Q: The target is a thioredoxin family protein from Prochlorococcus.

Target sequence: MNSEVLILYSRKGCCLCQTLEKKLSRICLDNLNPSIELTIVDIDSKTVSLDIQMKYTNEVPVIVLDSTRLLKKIELPRVSPRLKEDMLLSWIQKNLNILYKKV

Starting nanobody, numbered sequentially along its chain: QVQLQESGGGLVQPGGSLRLSCAASGFTFSDATMRWYRQAPGEEREFVAFILDNGALTNYADSVKGRFTISRDNGKNTLYLQMNSLKPEDTAVYFCVAIEFGSPPSWGQGTQVTVSS

Structure prediction before any mutation:
């Protein structure tokens, strides 16, 4: 089975990040097509390169698809602060459909 | 110029072990998600394992899970694949693959692994 990953780049003290993390924890990612594993990366962690920290320091939260199927690492559009929790799964699915079609 | 050079392949008996290395240069290794693929003669390339840029997440094809371990040393710009309990069906050319933001994947030249009694 190919492993598809969504990476949420996040930061402590970021209200938008905390809100998105909570929404993501409450939705069923197993319903996505393809099946996707979520991992959260604190950009201020020592394991994160300075290049990534600089890239996202004023951009978090950022969702990135790291796809084995596509062999690509691609940002999703920035999440609207007004996107409601009940629309988050469908919003993610819509963006995945676009990215997988462009292959 | 991106360069990926695999090494550590060879001939080994069933049940044996090998450790593959992939030396990387020409890009920021610590920003790339790294993968191993393999290709047997007459077959398509097959996913083997991946490791996230910071090493925090690894995943494996079902056929190798529990036998193979992917790792990386960002200080040495090197990717590894420890292969244990090798089987004849593991015979293939093994490629390391680097995935950078917005770029096509970069492939190594491959290293031959042959498992035969």
């Amino acid at each position: 089975m190919n492993s598809e990953v969504l990476i949420l780049y996040s930061r402590k003290g970021c209200c938008l990040c905390q809100t998105l993390e909570k929404k993501l924890s409450r939705i069923c990612l197993d319903n996505l097509n393809p099946s996707i594993e979520l991992t959260i990366v604190d950009i201020d962690s020592k394991t994160v390169s300075l290049d990534i920290q600089m890239k996202y320091t004023n951009e978090v939260p950022v969702i990135v698809l790291d796809s084995t199927r596509l062999l690509k690492k691609i940002e999703l559009p920035r999440v609207s602060p007004r996107l409601k929790e009940d629309m988050l799964l469908s919003w993610i699915q819509k963006n995945l459909n676009i990215l997988y079609k462009k292959v | 110029q991106v360069q990926l050079q695999e090494s550590g392949g060879g001939l080994v008996q069933p049940g044996g072990s090998l450790r593959l290395s992939c030396a990387a240069s020409g890009f920021t290794f610590s920003d790339a998600t790294m993968r191993w693929y393999r290709q047997a003669p007459g077959e398509e390339r097959e996913f083997v394992a991946f490791i996230l840029d910071n090493g925090a997440l690894t995943n494996y094809a079902d056929s190798v899970k529990g036998r193979f371990t992917i790792s990386r040393d960002n200080g040495k710009n090197t990717l590894y694949l420890q292969m244990n309990s090798l089987k004849p069906e593991d015979t293939a050319v093994y490629f390391c693959v680097a995935i950078e933001f917005g770029s096509p994947p970069s492939w190594g030249q491959g290293t031959q692994v042959t498992v035969s009694s």

A: Every structure and every verdict on binding here is a computed prediction, not a measurement.

Q: The first candidate is P105A, in CDR3, where the binder's proline rests against the target's Leu71. What happens?

A: Predicted affinity is essentially unchanged, and the starting design remains the template. Alanine still reaches Leu71, so the proline ring seems dispensable.

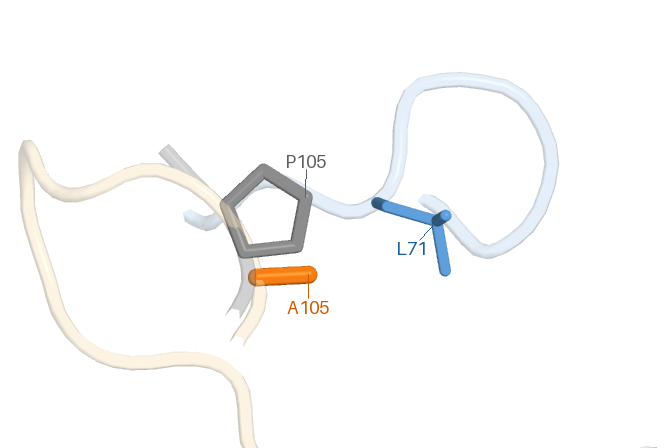
P105A beside the target's Leu71, with the old side chain gray, the new one orange and target residues blue. In every panel, a dashed line is a polar contact in that particular model; a bond that most other predictions lack is treated as absent in the text.

Q: What if P105L puts leucine in place of that proline next to Leu71?

A: The calculation disfavors it, so proline stays. Leucine finds no stable target contact. The binder's Arg35 gains a hydrogen bond to the backbone of target Asp66, but its Asp31 leaves target Ile52. The larger side chain may not fit.

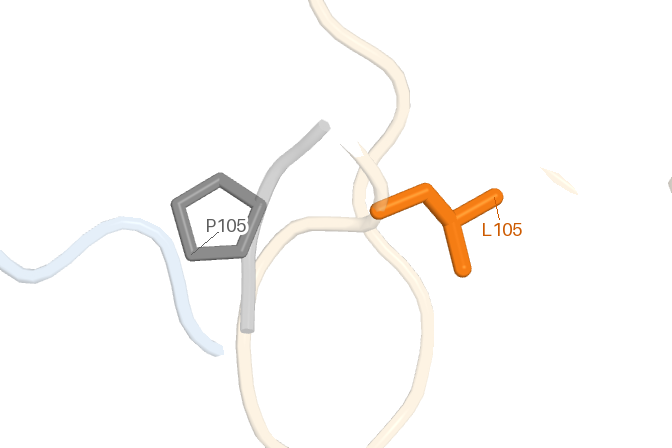
P105L, with the old binder overlaid on the new pose and no target residue near enough to draw.

Q: In CDR2, Phe50 lies against the target's Ser3 and Val5. How does F50S fare?

A: Predicted affinity is lower, and phenylalanine is kept. The complex cannot be modelled with confidence, so the new contacts are unknown. Losing nonpolar cover over Val5 is a plausible cause.

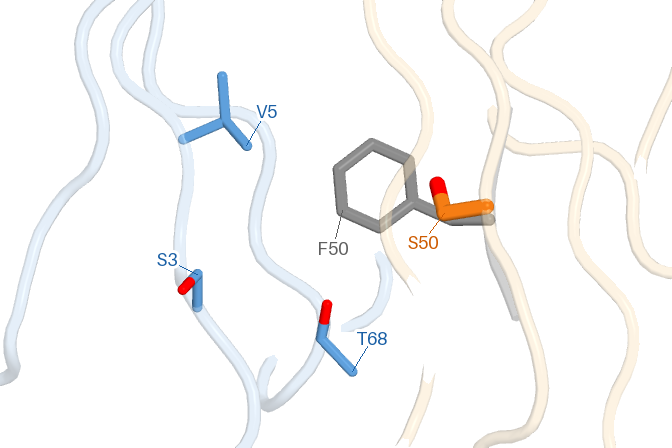
F50S with the target's Ser3, Val5 and Thr68.

Q: Leu57, also in CDR2, covers the target's strand residues Val5, Glu37 and Thr39. What about L57E?

A: It is disfavored by the calculation and dropped. Glutamate gives up that packing and sits near the target's Glu37, where the negative charges probably repel.

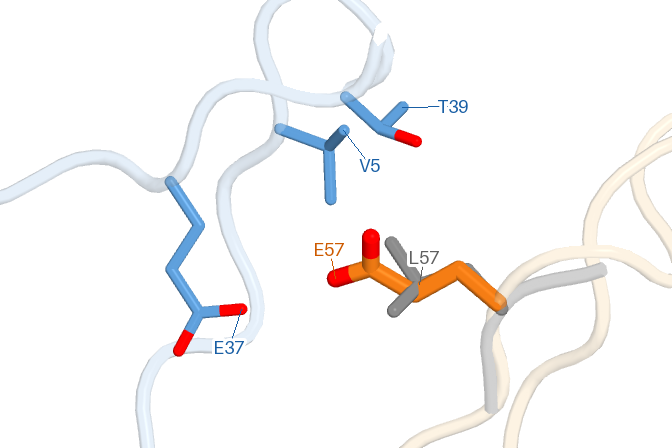
L57E with the target's Val5, Glu37 and Thr39.

Q: Phe101 in CDR3 touches the target's Lys55, Tyr56, Val64 and Lys73. What does F101T do?

A: Predicted affinity is higher, and this candidate becomes the template. Threonine keeps only the contact with Lys73, so the contacts alone do not explain the gain. Perhaps the aromatic ring is too bulky for this site.

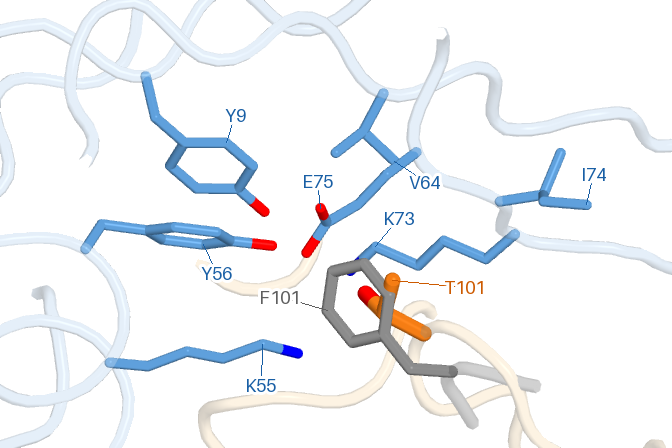
F101T among target residues including Lys55, Tyr56, Val64 and Lys73.

Q: Next door, Gly102 makes a backbone-to-backbone hydrogen bond with the target's Lys73. And G102Y?

A: The calculation disfavors it, so glycine remains. The hydrogen bond survives, and tyrosine adds contact with the target's Ile74 and Glu75. The loop may need glycine's backbone freedom more than it needs extra surface.

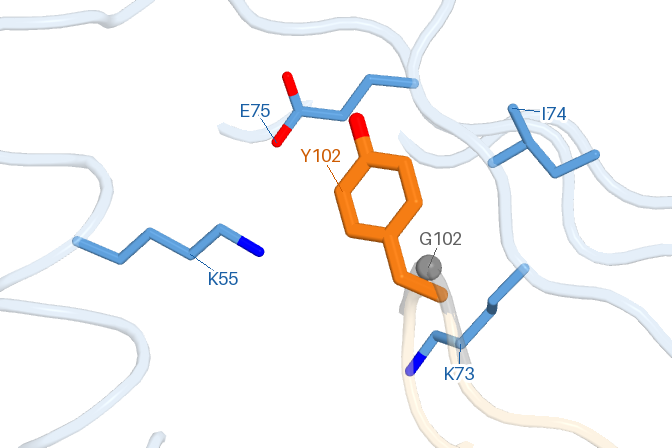
G102Y with the target's Lys55, Lys73, Ile74 and Glu75.

Q: Glu100 in CDR3 only grazes the target's Lys73. How does E100Y compare?

A: It has lower predicted affinity and is set aside. Tyrosine also just brushes Lys73, while the binder's Phe47 picks up target Met1. These contacts offer no clear reason for the loss.

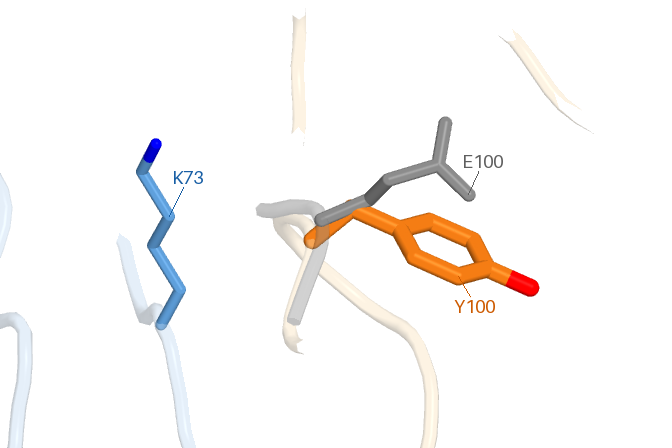
E100Y near the target's Lys73.

Q: And E100Q, which turns that same glutamate near Lys73 into an amide?

A: Predicted affinity holds level, and the template keeps glutamate. Glutamine is just as marginal to Lys73. The negative charge appears unnecessary, which suggests that tyrosine's problem is its bulk or shape.

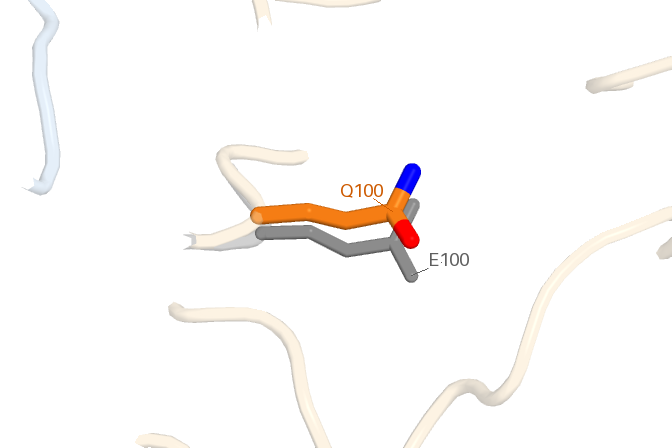
E100Q, with no target residue close enough to show.

Q: In CDR1, Thr28 makes slight contact with the target's helical Asp51. What comes of T28R?

A: The calculation has no real preference, so threonine stays. Arginine lies against Asp51 and forms a salt bridge with it. Water may compete for this pair, and holding a flexible side chain still has a cost.

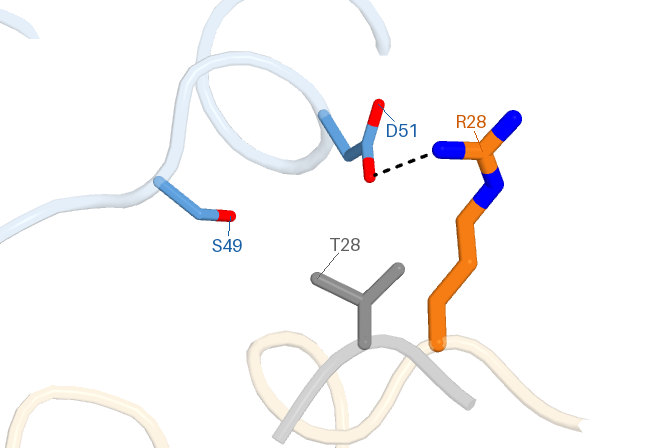
T28R with the target's Ser49 and Asp51.

Q: Back at Leu57, over the target's Val5, Glu37 and Thr39, what does L57H give?

A: About the same predicted affinity, and leucine is retained. Histidine touches Val5 and Glu37, though not Thr39. The site seems to accept a polar ring that preserves some packing and brings no negative charge.

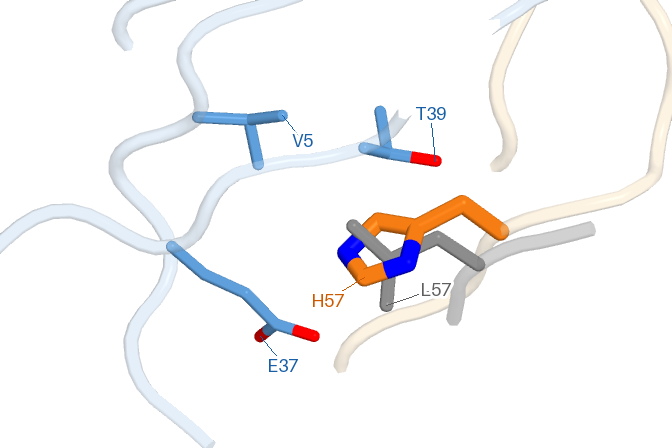
L57H with the target's Val5, Glu37 and Thr39.

Q: F50H swaps the ring that rests on the target's Ser3 and Val5 for another. How does it do?

A: It is disfavored by the calculation, leaving Phe50 in place. Histidine only skims Ser3, Val5 and Thr68. Elsewhere, the binder's Arg35 gains a hydrogen bond to the backbone of target Ser67, and its Phe47 reaches target Met1. Together with serine, this suggests a need for a large nonpolar side chain.

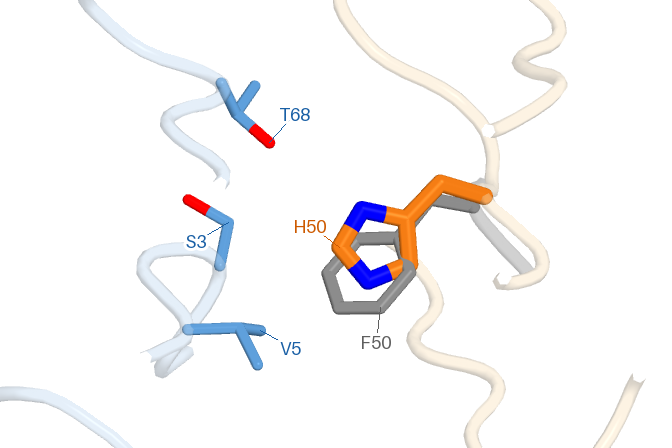
F50H with the target's Ser3, Val5 and Thr68.

Q: The template's Thr101 leans on the target's Lys73. What is the effect of T101S?

A: Predicted affinity is lower, so threonine stays. Serine makes only faint contact with the target's Lys55, Tyr56 and Lys73, and the binder's Thr33 loses a hydrogen bond to Lys73. Threonine's methyl group probably supplies useful packing.

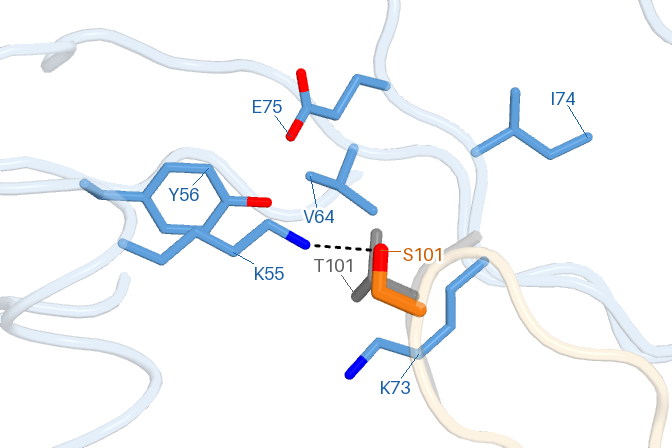
T101S among target residues including Lys55, Tyr56 and Lys73.

Q: And if T101A replaces that threonine against Lys73?

A: Predicted affinity is much lower, and the mutation is discarded. Alanine still touches Lys73, so the contacts hardly account for so large a drop. It may simply be too small to fill the site.

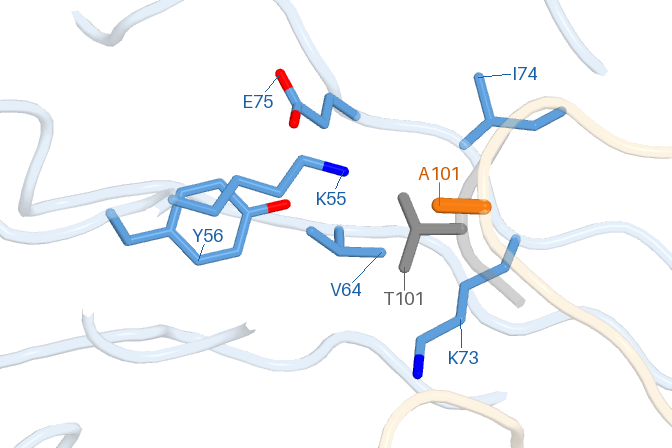
T101A with the target's Lys73 and neighbors including Val64 and Ile74.

Q: Arg35 in CDR1 forms a salt bridge with the target's Asp66, and both hydrogen-bonds to and rests against Thr68. What about R35H?

A: The calculation strongly disfavors it, so arginine is kept. Histidine loses the bridge and the hydrogen bond, merely brushing the target's Thr68 and Leu71. The binder's Leu52, Leu57 and Trp107 also lose touch with target Ile7, Thr39 and Leu71, respectively. Arginine's reach and charge appear to anchor the wider interface.

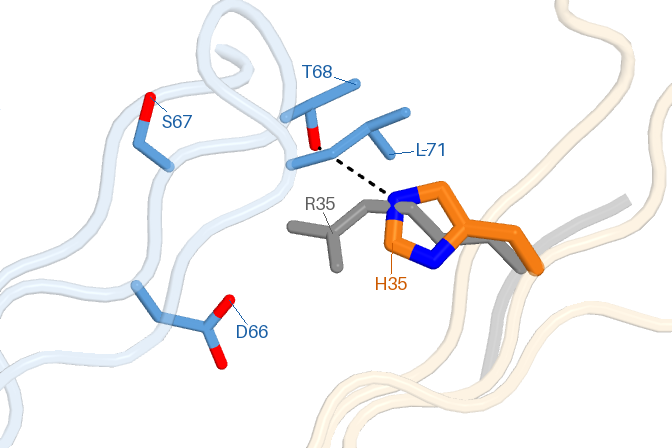
R35H with the target's Asp66, Ser67, Thr68 and Leu71.

Q: Nearby, Thr33 sits against the target's Asp66 and hydrogen-bonds to it and to Lys73. How does T33S fare?

A: It is favored by the calculation and joins Thr101 in the template. Serine keeps only the hydrogen bond to Asp66, while the binder's Phe50 shifts its contact from target Ser3 to Asp66. Removing the methyl may ease crowding around the aspartate while preserving the hydroxyl.

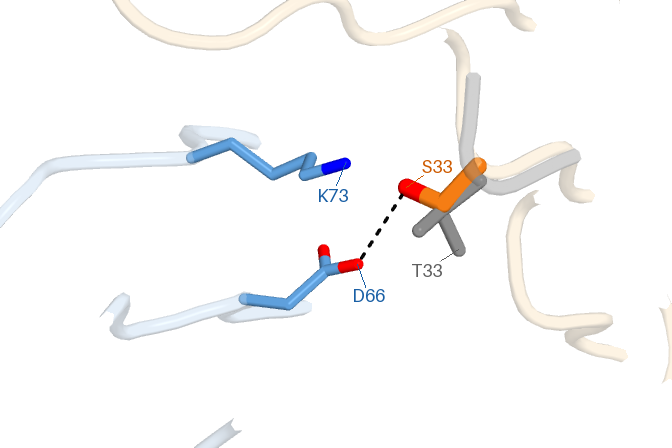
T33S with the target's Asp66 and Lys73.

Q: R35L puts leucine where arginine engages the target's Asp66 and Thr68. What is the result?

A: Predicted affinity is far lower, and Arg35 stays. Leucine nestles against the target's Thr68 and Leu71. The binder's Phe50 gains contact with Thr68, and its Asn59 trades a hydrogen bond to the backbone of target Asn2 for contact with Ser3. Nonpolar packing seems unable to replace the salt bridge, which histidine also lacks.

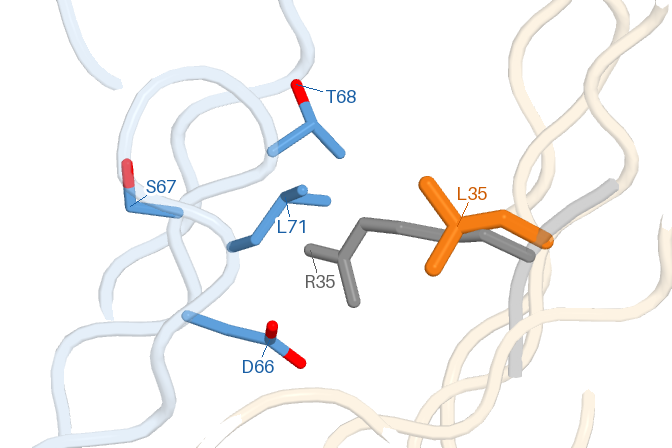
R35L with the target's Asp66, Ser67, Thr68 and Leu71.

Q: Ile99 in CDR3 runs along the target's Leu71, Lys72 and Lys73. What does I99T change?

A: Very little in predicted affinity, so isoleucine remains. Threonine touches only Leu71, but the binder's Arg35 and Val97 now meet that leucine too, which may compensate.

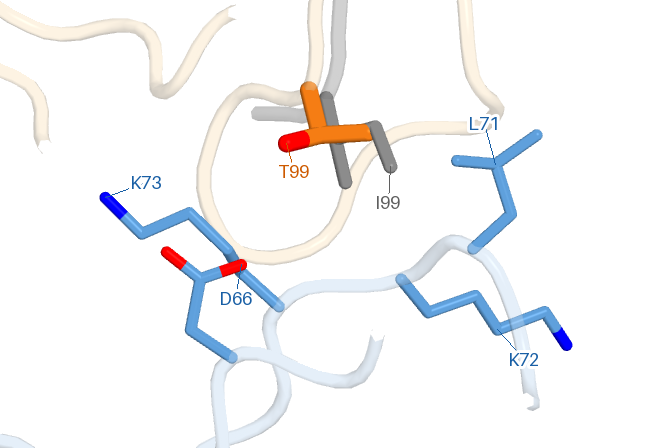
I99T with the target's Asp66, Leu71, Lys72 and Lys73.

Q: Leu52 in CDR2 contacts the target's Ile7. How does L52T compare?

A: The calculation rates the two about equally, and the template is unchanged. Threonine has no lasting target contact. The binder's Asn54, Leu57 and Trp107 lose target Thr47, Glu37 and Leu71, respectively, while its Phe47 gains Met1. The contact with Ile7 apparently contributes little.

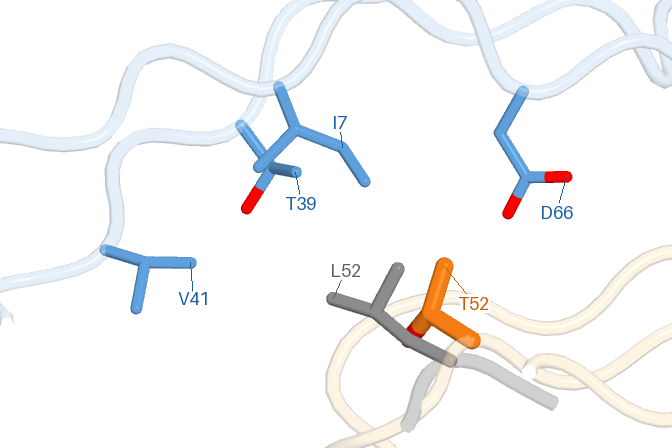
L52T with the target's Ile7, Thr39, Val41 and Asp66.

Q: Returning to Thr101, against the target's Lys73, what does T101L do?

A: Predicted affinity is higher, making this the new template. Leucine reaches the target's Lys55, Val64, Lys73 and Ile74. The gain comes even though the binder's Thr28 and Asp53 lose hydrogen bonds to target Asp51 and Tyr9, respectively, its Phe50 leaves target Asp66, and Asp53 comes near Asp66's like charge. Leucine probably fills the space among these nonpolar residues and lysine stems better than smaller side chains, without phenylalanine's broad ring.

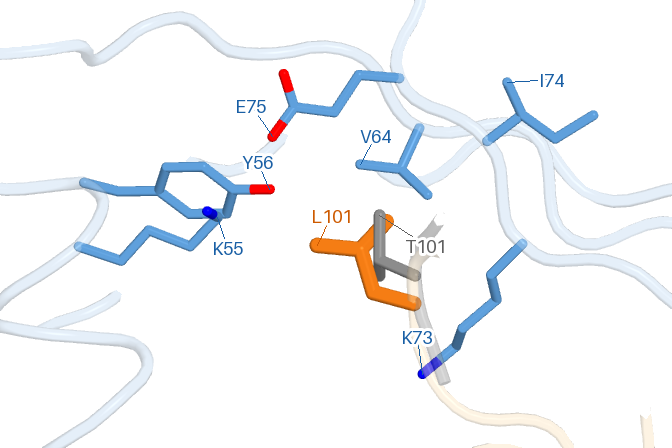
T101L among target residues including Lys55, Val64, Lys73 and Ile74.

Q: Which design is best overall?

A: The one carrying T33S and F101L, the latter reached by way of threonine. Its predicted affinity is much higher than that of the start, and its interface is modelled with confidence.

Final sequence: QVQLQESGGGLVQPGGSLRLSCAASGFTFSDASMRWYRQAPGEEREFVAFILDNGALTNYADSVKGRFTISRDNGKNTLYLQMNSLKPEDTAVYFCVAIELGSPPSWGQGTQVTVSS

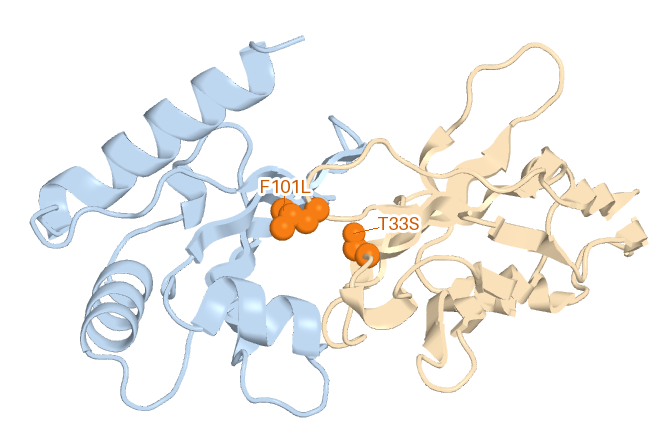
The whole final complex, with the target pale blue, the binder pale orange and the side chains that differ from the start as orange spheres.

Q: What does this target want from a binder?

A: The predictions favor a polar anchor at the target's Asp66, with well-fitted nonpolar packing around it. Binder position 35 calls for arginine, which pairs with Asp66 and hydrogen-bonds to Thr68. At 33, serine's small hydroxyl side chain is preferred to threonine for meeting the same aspartate.

Position 101 does best with a medium-sized, branched, nonpolar side chain against the target's Lys55, Val64, Lys73 and Ile74. Leucine leads, threonine follows, and phenylalanine, serine and especially alanine trail. The calculation also prefers phenylalanine at 50, over target Val5, and glycine at 102, whose backbone bonds to target Lys73.

There is room for the milder substitutions seen at binder positions 52, 57, 99, 100 and 105, while a salt bridge from 28 brings no predicted gain. The predictions argue against replacing Arg35, putting small or polar residues at 50, placing a negative charge at 57 beside target Glu37, and adding bulk at 100, 102 or 105.